# Fitting a helical minibinder to the surface of Dps

The site considered here on Dps, a bacterial DNA-binding protein, poses a problem of mixed chemistry. Its helices display methionine and aromatic side chains close to glutamates and a lysine. A binder has to cover the oily groups without stranding the charged ones away from both water and a partner.

Target sequence: MSDAVTQSLRQVVADTYALIGQTHVCHWNVRGPSFFSLHTAFEEQYTELFLAVDEIAERIRAKGALAPGGLSNLAKMAGIDEIAEDASAKDMVAHLVKSNEKLLDDLKVARDKAGEAGDSESEDIMIARIQVHEKTVWMLKSYLE

Starting minibinder, 74 residues: EEDPDVKWARGLARFAEALIRQSRYPEDRRAEREALSYAQQYLRAPPEERRRYFVLFMKAMKRHMDVIVEEARR

Computed backbone of the complex, before any changes:
């Protein structure tokens, strides 16, 4: 039985992996007058997320637990709705805002549980992820305004 | 009807300004200042220059975020 910090980190991994897939599909499929800017932004975002999920999974391993895996299992854990393949650019951005906000909620839970447990290393990683995702949400929301 | 890219660039410039005002590391604000500069150049550039400035903006934002992540790794 993994502890509460480890379970919260495992949830963050699942959320992050789902967001990678959604952002990657958006990078492939985006159309319209904002193609270049959104295509570029989505690539930077999913690339950064891929590195981050590896760091978080390695922290889980350092704590003596196994990282979660399996595409079907990760999708069920995340509980994030999939984006339609034919979504408009505006709908893609709106969906990614919601997915980032779901991940932010789970990041804050993980930060709080790590702090309560005195796990400073996990807490610091979660604080950094919160800052990155808050900035990502601001950038994406500014597209929608 | 406004070009959605120009509208977005204005939002990004405001975001970069906010980052500068809220910086926890005032002596290392280079990435934030570069991001603001590139967003402003994006807004004023002729169409053939806009892609270059958007790419530079995204790279400056990546550098800012990389510093956040690296500092968390003590």
């Amino acid at each position: 039985m993994s502890d509460a910090v480890t379970q919260s980190l495992r949830q963050v991994v699942a959320d992050t992996y789902a967001l990678i897939g959604q952002t990657h599909v958006c990078h492939w499929n985006v159309r319209g007058p904002s193609f270049f800017s959104l295509h570029t932004a989505f690539e930077e975002q999913y690339t950064e997320l891929f590195l981050a999920v590896d760091e978080i999974a390695e922290r889980i391993r350092a704590k003596g637990a196994l990282a979660p895996g399996g595409l079907s299992n990760l999708a069920k854990m995340a509980g994030i709705d999939e984006i339609a393949e034919d979504a408009s650019a505006k709908d893609m951005v709106a969906h990614l805002v919601k997915s980032n906000e779901k991940l932010l909620d789970d990041l804050k839970v993980a930060r709080d549980k790590a702090g309560e447990a005195g796990d400073s290393e996990s807490e610091d990683i979660m604080i950094a992820r919160i800052q990155v995702h808050e900035k990502t949400v601001w950038m994406l929301k500014s597209y929608l305004e | 009807e406004e070009d959605p890219d120009v509208k977005w660039a204005r939002g990004l410039a405001r975001f970069a300004e906010a980052l500068i005002r809220q910086s926890r590391y005032p002596e290392d604000r280079r990435a934030e200042r570069e991001a603001l500069s590139y967003a402003q150049q994006y807004l004023r550039a002729p169409p053939e220059e806009r892609r270059r400035y958007f790419v530079l903006f995204m790279k400056a934002m990546k550098r800012h975020m990389d510093v956040i992540v690296e500092e968390a790794r003590r």

All structures and binding outcomes described here come from computation, not from measurement. Each mutant is made from the baseline, meaning the best design so far, and is compared with it.

## Helix 3 and helix 1 against the target's helices

The first mutant combines arginine 24 to threonine with phenylalanine 54 to tyrosine. Arg24 lies in a binder loop with no lasting target contact, while Phe54, on helix 3, rests against the target's Ser37, Thr40 and Ala41.

The paired change is predicted to hurt binding, and no reliable bound arrangement emerges. Tyrosine's added hydroxyl may be hard to accommodate, but the loop change could also be responsible.

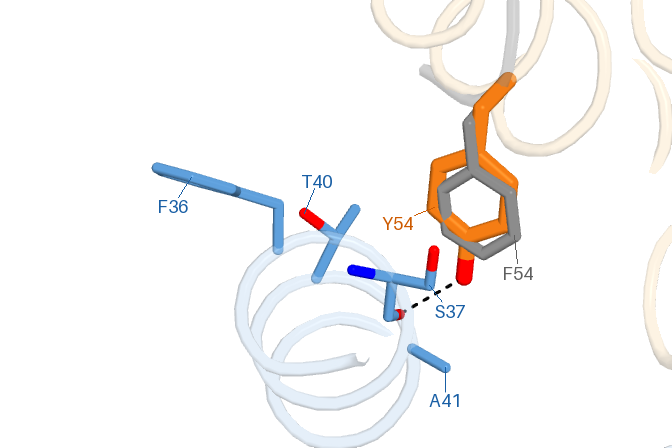
Phenylalanine 54 to tyrosine, with the old side chain in gray, the new one in orange and target residues Phe36, Ser37, Thr40 and Ala41 in blue. Each close-up shows one of several predicted models, with close polar atoms joined by dashes; a bond that most other predictions lack is treated as absent in the text.

On helix 1, leucine 12 to lysine replaces a side chain that lies against the target's Met139. This mutant's predicted affinity falls sharply. It cannot be placed on the target with confidence, plausibly because a charged amine gives up water and gains little in return beside a methionine.

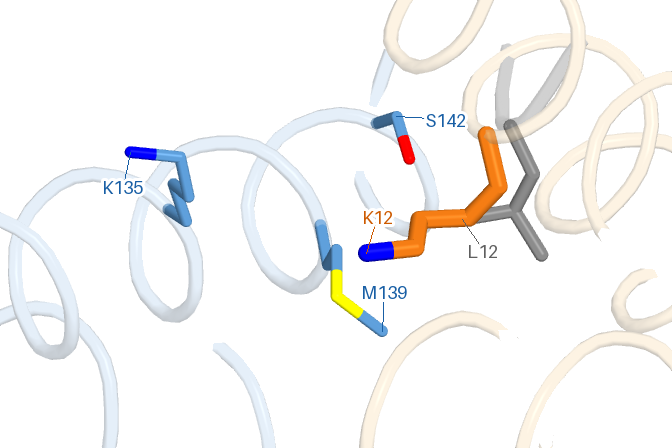
Leucine 12 to lysine, laid onto the earlier design's pose, near target Lys135, Met139 and Ser142.

Lysine 62 to arginine alters a helix 3 residue that only grazes the target's Glu44. The mutant is predicted to bind more tightly than the baseline, and takes its place.

Arg62 forms a salt bridge with target Glu44 and leans on Glu48, and the binder's Lys59 now also pairs with Glu44. Binder Pro4 and Met58 lose their packing with target Pro33 and Met139, respectively. Since the charge is unchanged, the gain probably reflects arginine's longer reach and broad guanidinium group, which suit this acidic patch.

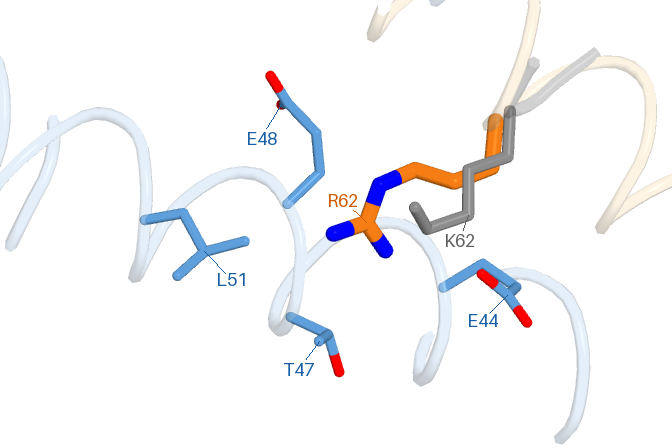
Lysine 62 to arginine beside target Glu44, Thr47, Glu48 and Leu51.

## Helix 1 and the target's C-terminal stretch

Alanine 18 to valine enlarges a binder residue that has no consistent partner on the target. The change is likely a setback for predicted binding. Val18 reaches target Trp138, and binder Phe54 and Met58 pick up target Ala41 and Met139, but binder Phe15 loses Met139. The branched side chain may displace its neighbor, and valine also suits a helix less well than alanine does.

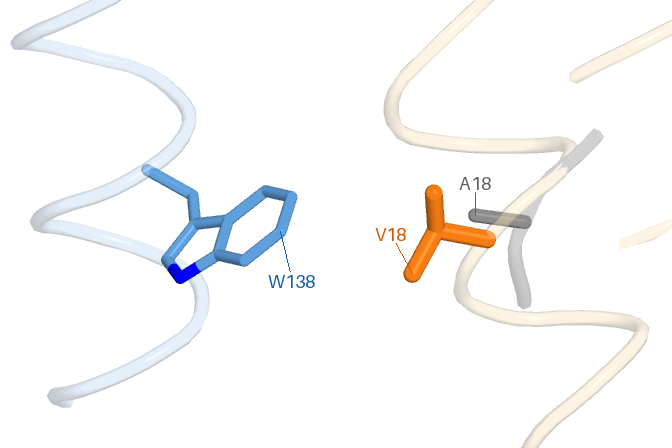
Alanine 18 to valine next to target Trp138.

The next change is tryptophan 8 to phenylalanine. Trp8 nestles among the target's Ser37, Leu38, Ser142 and Tyr143, hydrogen bonding to Ser142 and the backbone of Met139.

The change badly hurts computed binding and leaves no trustworthy model of the complex. Phenylalanine is aromatic too, but it is smaller and lacks the indole NH, so it probably sacrifices both fit and hydrogen bonding.

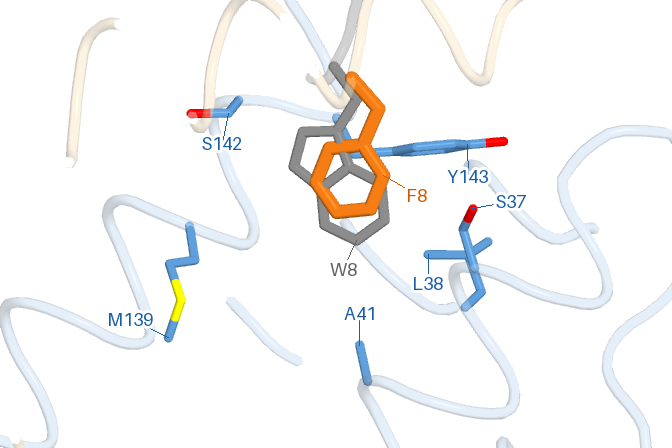
Tryptophan 8 to phenylalanine among target Ser37, Leu38, Met139, Ser142 and Tyr143.

Proline 4 to arginine falls at the start of helix 1, where the baseline's proline just brushes target Ser34. Predicted affinity decreases greatly, and the binder's placement becomes uncertain. So faint a contact does not explain the loss; proline may help define the beginning of the helix, or arginine may be too bulky here.

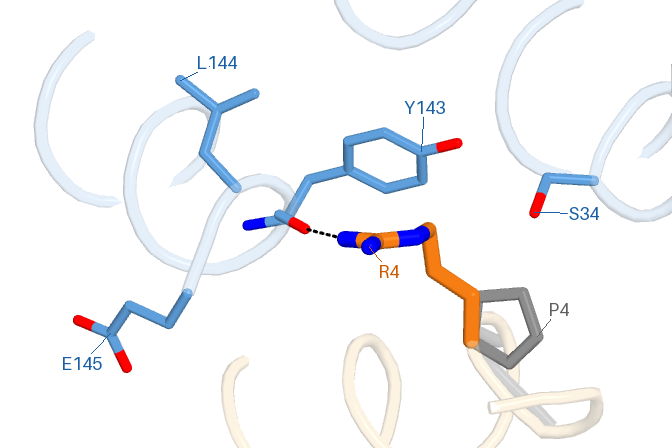
Proline 4 to arginine near target Ser34, Tyr143, Leu144 and Glu145.

Another mutant joins tryptophan 8 to tyrosine with arginine 51 to proline. Trp8 spans the target's Leu38 and Tyr143, while Arg51, on helix 3, lies against target Phe36.

This mutant is expected to bind far less tightly than the baseline, and it yields no dependable pose. Tyrosine may be a poor substitute for the indole, and proline, lacking a backbone NH, may disturb helix 3. Their effects cannot be separated.

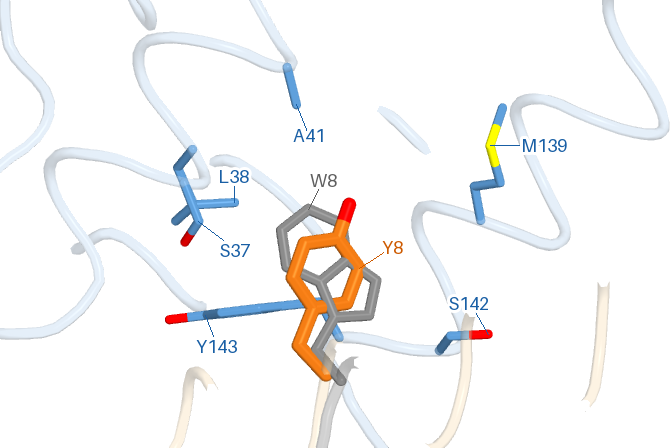
Tryptophan 8 to tyrosine among target Ser37, Leu38, Met139, Ser142 and Tyr143.

## Around the target's Lys135 and Ser37

Histidine 64 to serine removes a helix 3 ring that presses against target Lys135. The change is likely a large improvement in predicted binding, and it joins Arg62 in the baseline.

Ser64 hardly reaches the lysine. Elsewhere, binder Phe57 gains contact with target Met139, and binder Trp8 loses its hydrogen bond to Ser142. These shifts do not readily explain so large a gain, though a small polar residue may relieve crowding around Lys135.

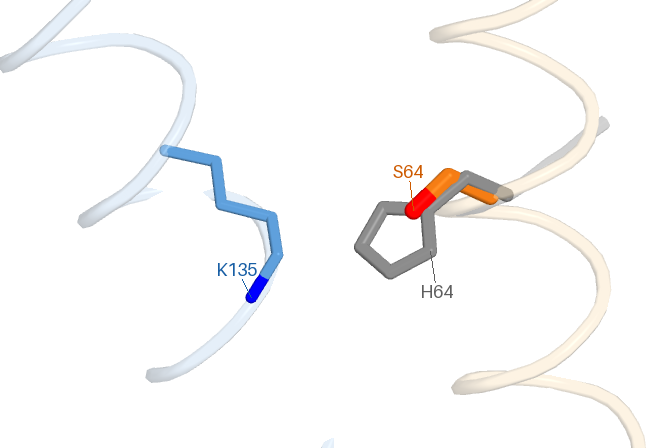
Histidine 64 to serine beside target Lys135.

Phenylalanine 54 to histidine comes together with isoleucine 68 to glutamine. In this baseline, Phe54 meets target Ser37 and Thr40, and Ile68 covers target Ala128, Gln131 and Lys135.

The double change severely hurts modelled binding, with no credible complex to inspect. Both replacements put polar groups where hydrophobic ones sit, which probably makes burial less rewarding, although either could dominate.

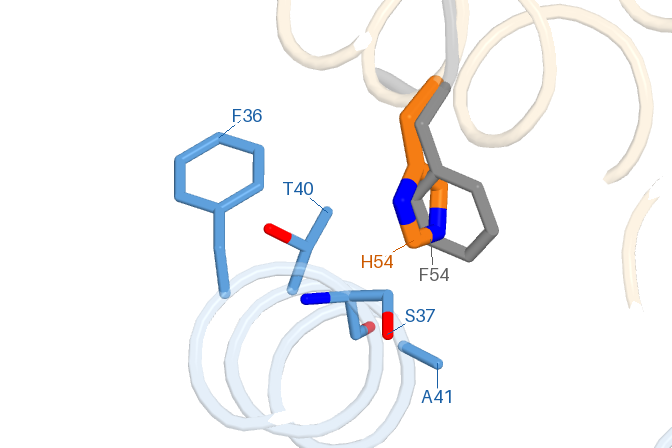
Phenylalanine 54 to histidine, laid onto the earlier design's pose, near target Phe36, Ser37, Thr40 and Ala41.

The next mutant pairs aspartate 5 to glutamate with isoleucine 68 to alanine. Asp5, on helix 1, hydrogen bonds to target Ser34 and Ser37, and Ile68 has the contacts just described. Computed affinity drops steeply.

Glu5 still bonds to target Ser37 but only rests against Ser34, while Ala68 retains just Gln131. Binder Arg62 also loses a hydrogen bond to target Thr47. New contacts, from binder Ala18 to target Trp138 and from binder Ser64 and Met65 to target Lys135, do not compensate. A gap left by isoleucine is a plausible cause, as is the altered reach at position 5.

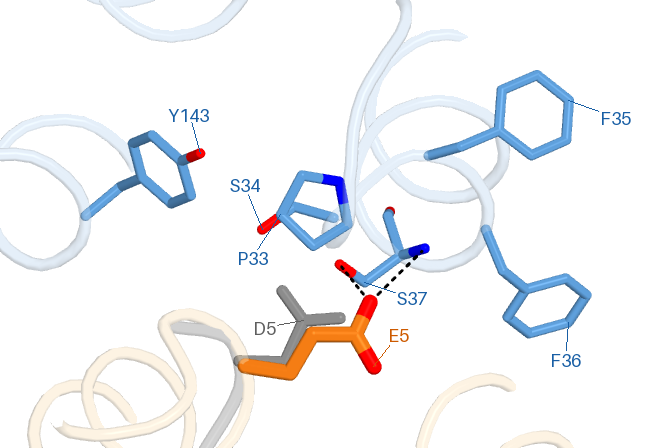
Aspartate 5 to glutamate near target Pro33, Ser34, Phe36 and Ser37.

## Charged groups and the neighboring aromatic surface

Lysine 7 to isoleucine and lysine 59 to leucine exchange two binder charges for hydrocarbon. Lys7 hydrogen bonds to the backbone of target Glu145, and Lys59 forms a salt bridge with target Glu44.

The mutant is predicted to bind much more weakly than the baseline, and its position on the target is unresolved. Neither new side chain can supply those polar interactions, a likely reason for the loss, though neither change is tested alone.

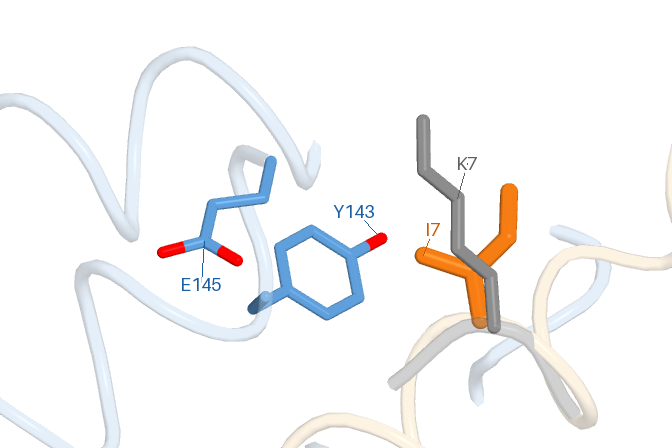
Lysine 7 to isoleucine near target Tyr143 and Glu145.

Phenylalanine 15 to methionine is combined with aspartate 28 to glutamate. Phe15 lies across target Lys135, Trp138 and Met139, whereas Asp28, on helix 2, has no stable contact. By prediction, the pair is likely an improvement, and both changes enter the baseline.

Met15 keeps target Trp138 and Met139 but leaves Lys135, which now forms salt bridges with binder Glu28 and Glu32. Binder Ala18 reaches Trp138, and binder Met58 replaces Phe57 against Met139. Flexible methionine may open a path to the lysine while the longer acid spans the distance, but neither can be credited alone.

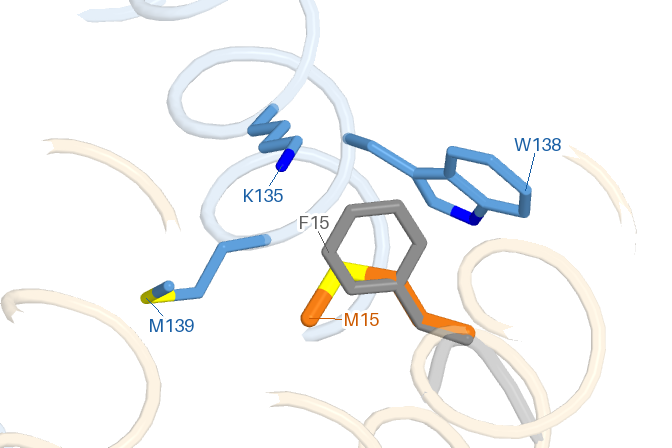
Phenylalanine 15 to methionine beside target Lys135, Trp138 and Met139.

Tryptophan 8 to tyrosine now appears with valine 69 to phenylalanine. Trp8 retains its packing and its bond to the backbone of target Met139, while Val69, on helix 3, merely skims target Glu48, Glu55, Ala128, Arg129 and Val132. The combined change hurts predicted binding.

Tyr8 holds target Ser142 and Tyr143 but loses Ser37, Leu38 and the hydrogen bond. Phe69 settles against target Ala52, Glu55, Ile125 and Arg129; nearby, binder Arg73 adds packing with Glu55 and binder Ala72 leaves Asp124. The added surface apparently fails to repay the loss of the indole, consistent with the other position 8 mutants.

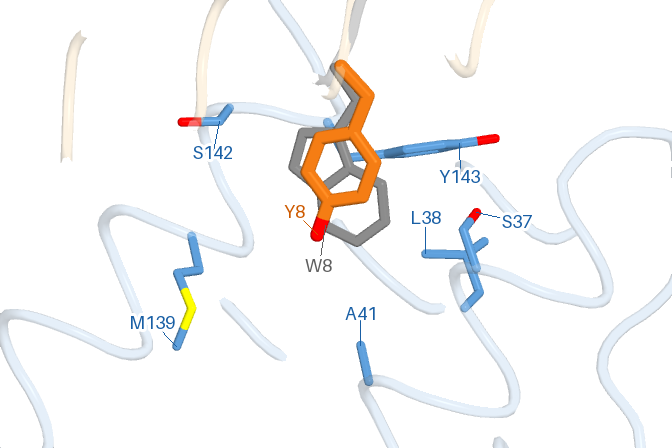
Tryptophan 8 to tyrosine with target Ser37, Leu38, Ala41, Met139, Ser142 and Tyr143.

## Along the face of helix 3

Alanine 72 to leucine enlarges a residue near the binder's C-terminus that touches target Asp124. Predicted affinity is roughly maintained, so the baseline stays. Leu72 adds target Ile127 and Ala128, but packing at this edge may be too exposed to contribute much.

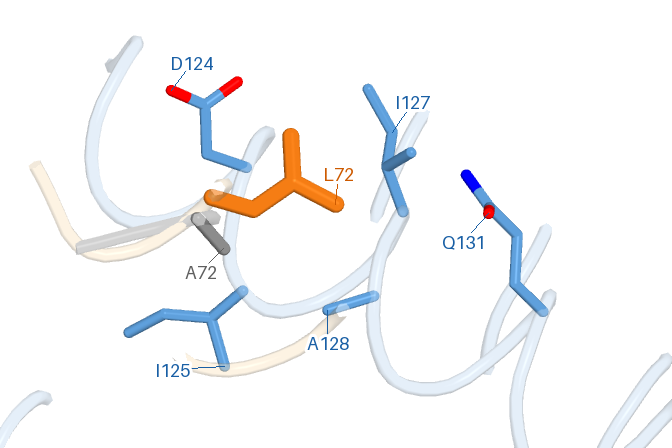
Alanine 72 to leucine near target Asp124, Ile127 and Ala128.

Methionine 65 to tyrosine replaces a side chain resting on target Val132 and Lys135. The mutant is expected to bind about as tightly as the baseline and is not carried forward. Tyr65 keeps both contacts, reaches target Glu48 and hydrogen bonds to the side chain and backbone of Thr136. Those bonds may only repay the cost of taking the hydroxyl out of water.

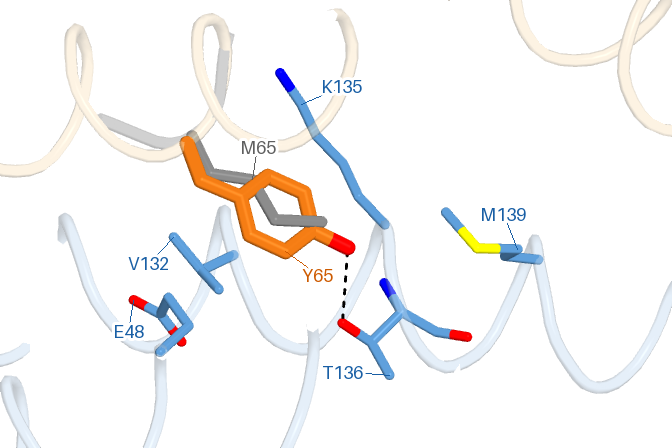
Methionine 65 to tyrosine among target Glu48, Val132, Lys135 and Thr136.

Valine 55 to phenylalanine puts a ring where the binder meets target Phe36. The change is likely a wash for computed binding, and valine stays. Phe55 loses that contact and only brushes target Thr40, while binder Lys59 gains packing with Glu44. These small shifts may cancel.

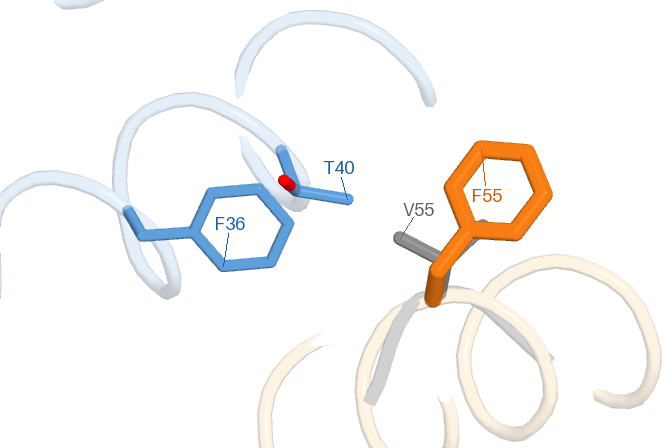
Valine 55 to phenylalanine near target Phe36 and Thr40.

## The whole interface

The best design carries lysine 62 to arginine, histidine 64 to serine, phenylalanine 15 to methionine and aspartate 28 to glutamate. Its interface is confidently modelled, and it is predicted to bind far better than the start.

Final sequence: EEDPDVKWARGLARMAEALIRQSRYPEERRAEREALSYAQQYLRAPPEERRRYFVLFMKAMRRSMDVIVEEARR

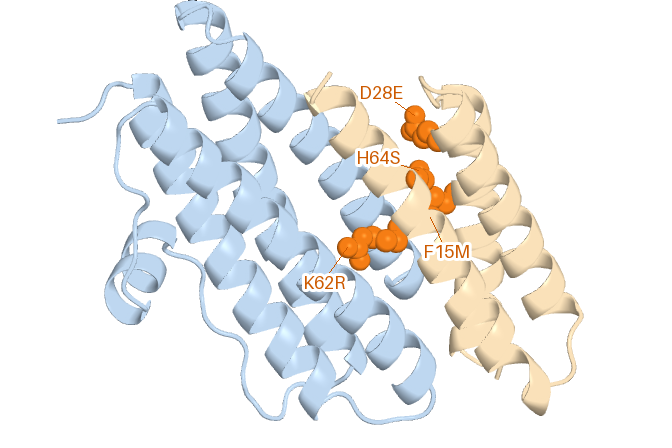
The final complex, with the target in pale blue, the binder in pale orange and side chains that differ from the start as orange spheres.

The predictions favor a hydrophobic center with tryptophan at binder position 8, where it supplies both broad packing and a hydrogen bond. Binder Leu12, Met15 and a small Ala18 cover the target's Trp138 and Met139 patch. Phe54 and Ile68 appear to secure helix 3, although that evidence comes from paired changes.

Around this center, they favor complementary charge: binder Lys59 and Arg62 facing target Glu44, and binder Glu28 and Glu32 facing target Lys135, with a small polar Ser64 alongside. At the start of helix 1, they favor keeping Pro4 and the hydrogen bonding of Asp5 and Lys7.

They disfavor smaller rings at binder position 8, lysine at 12, valine at 18, and mutants that make hydrophobic contacts polar or strip interacting lysines. Extra bulk at positions 55, 65 and 72 is tolerated but brings no predicted gain.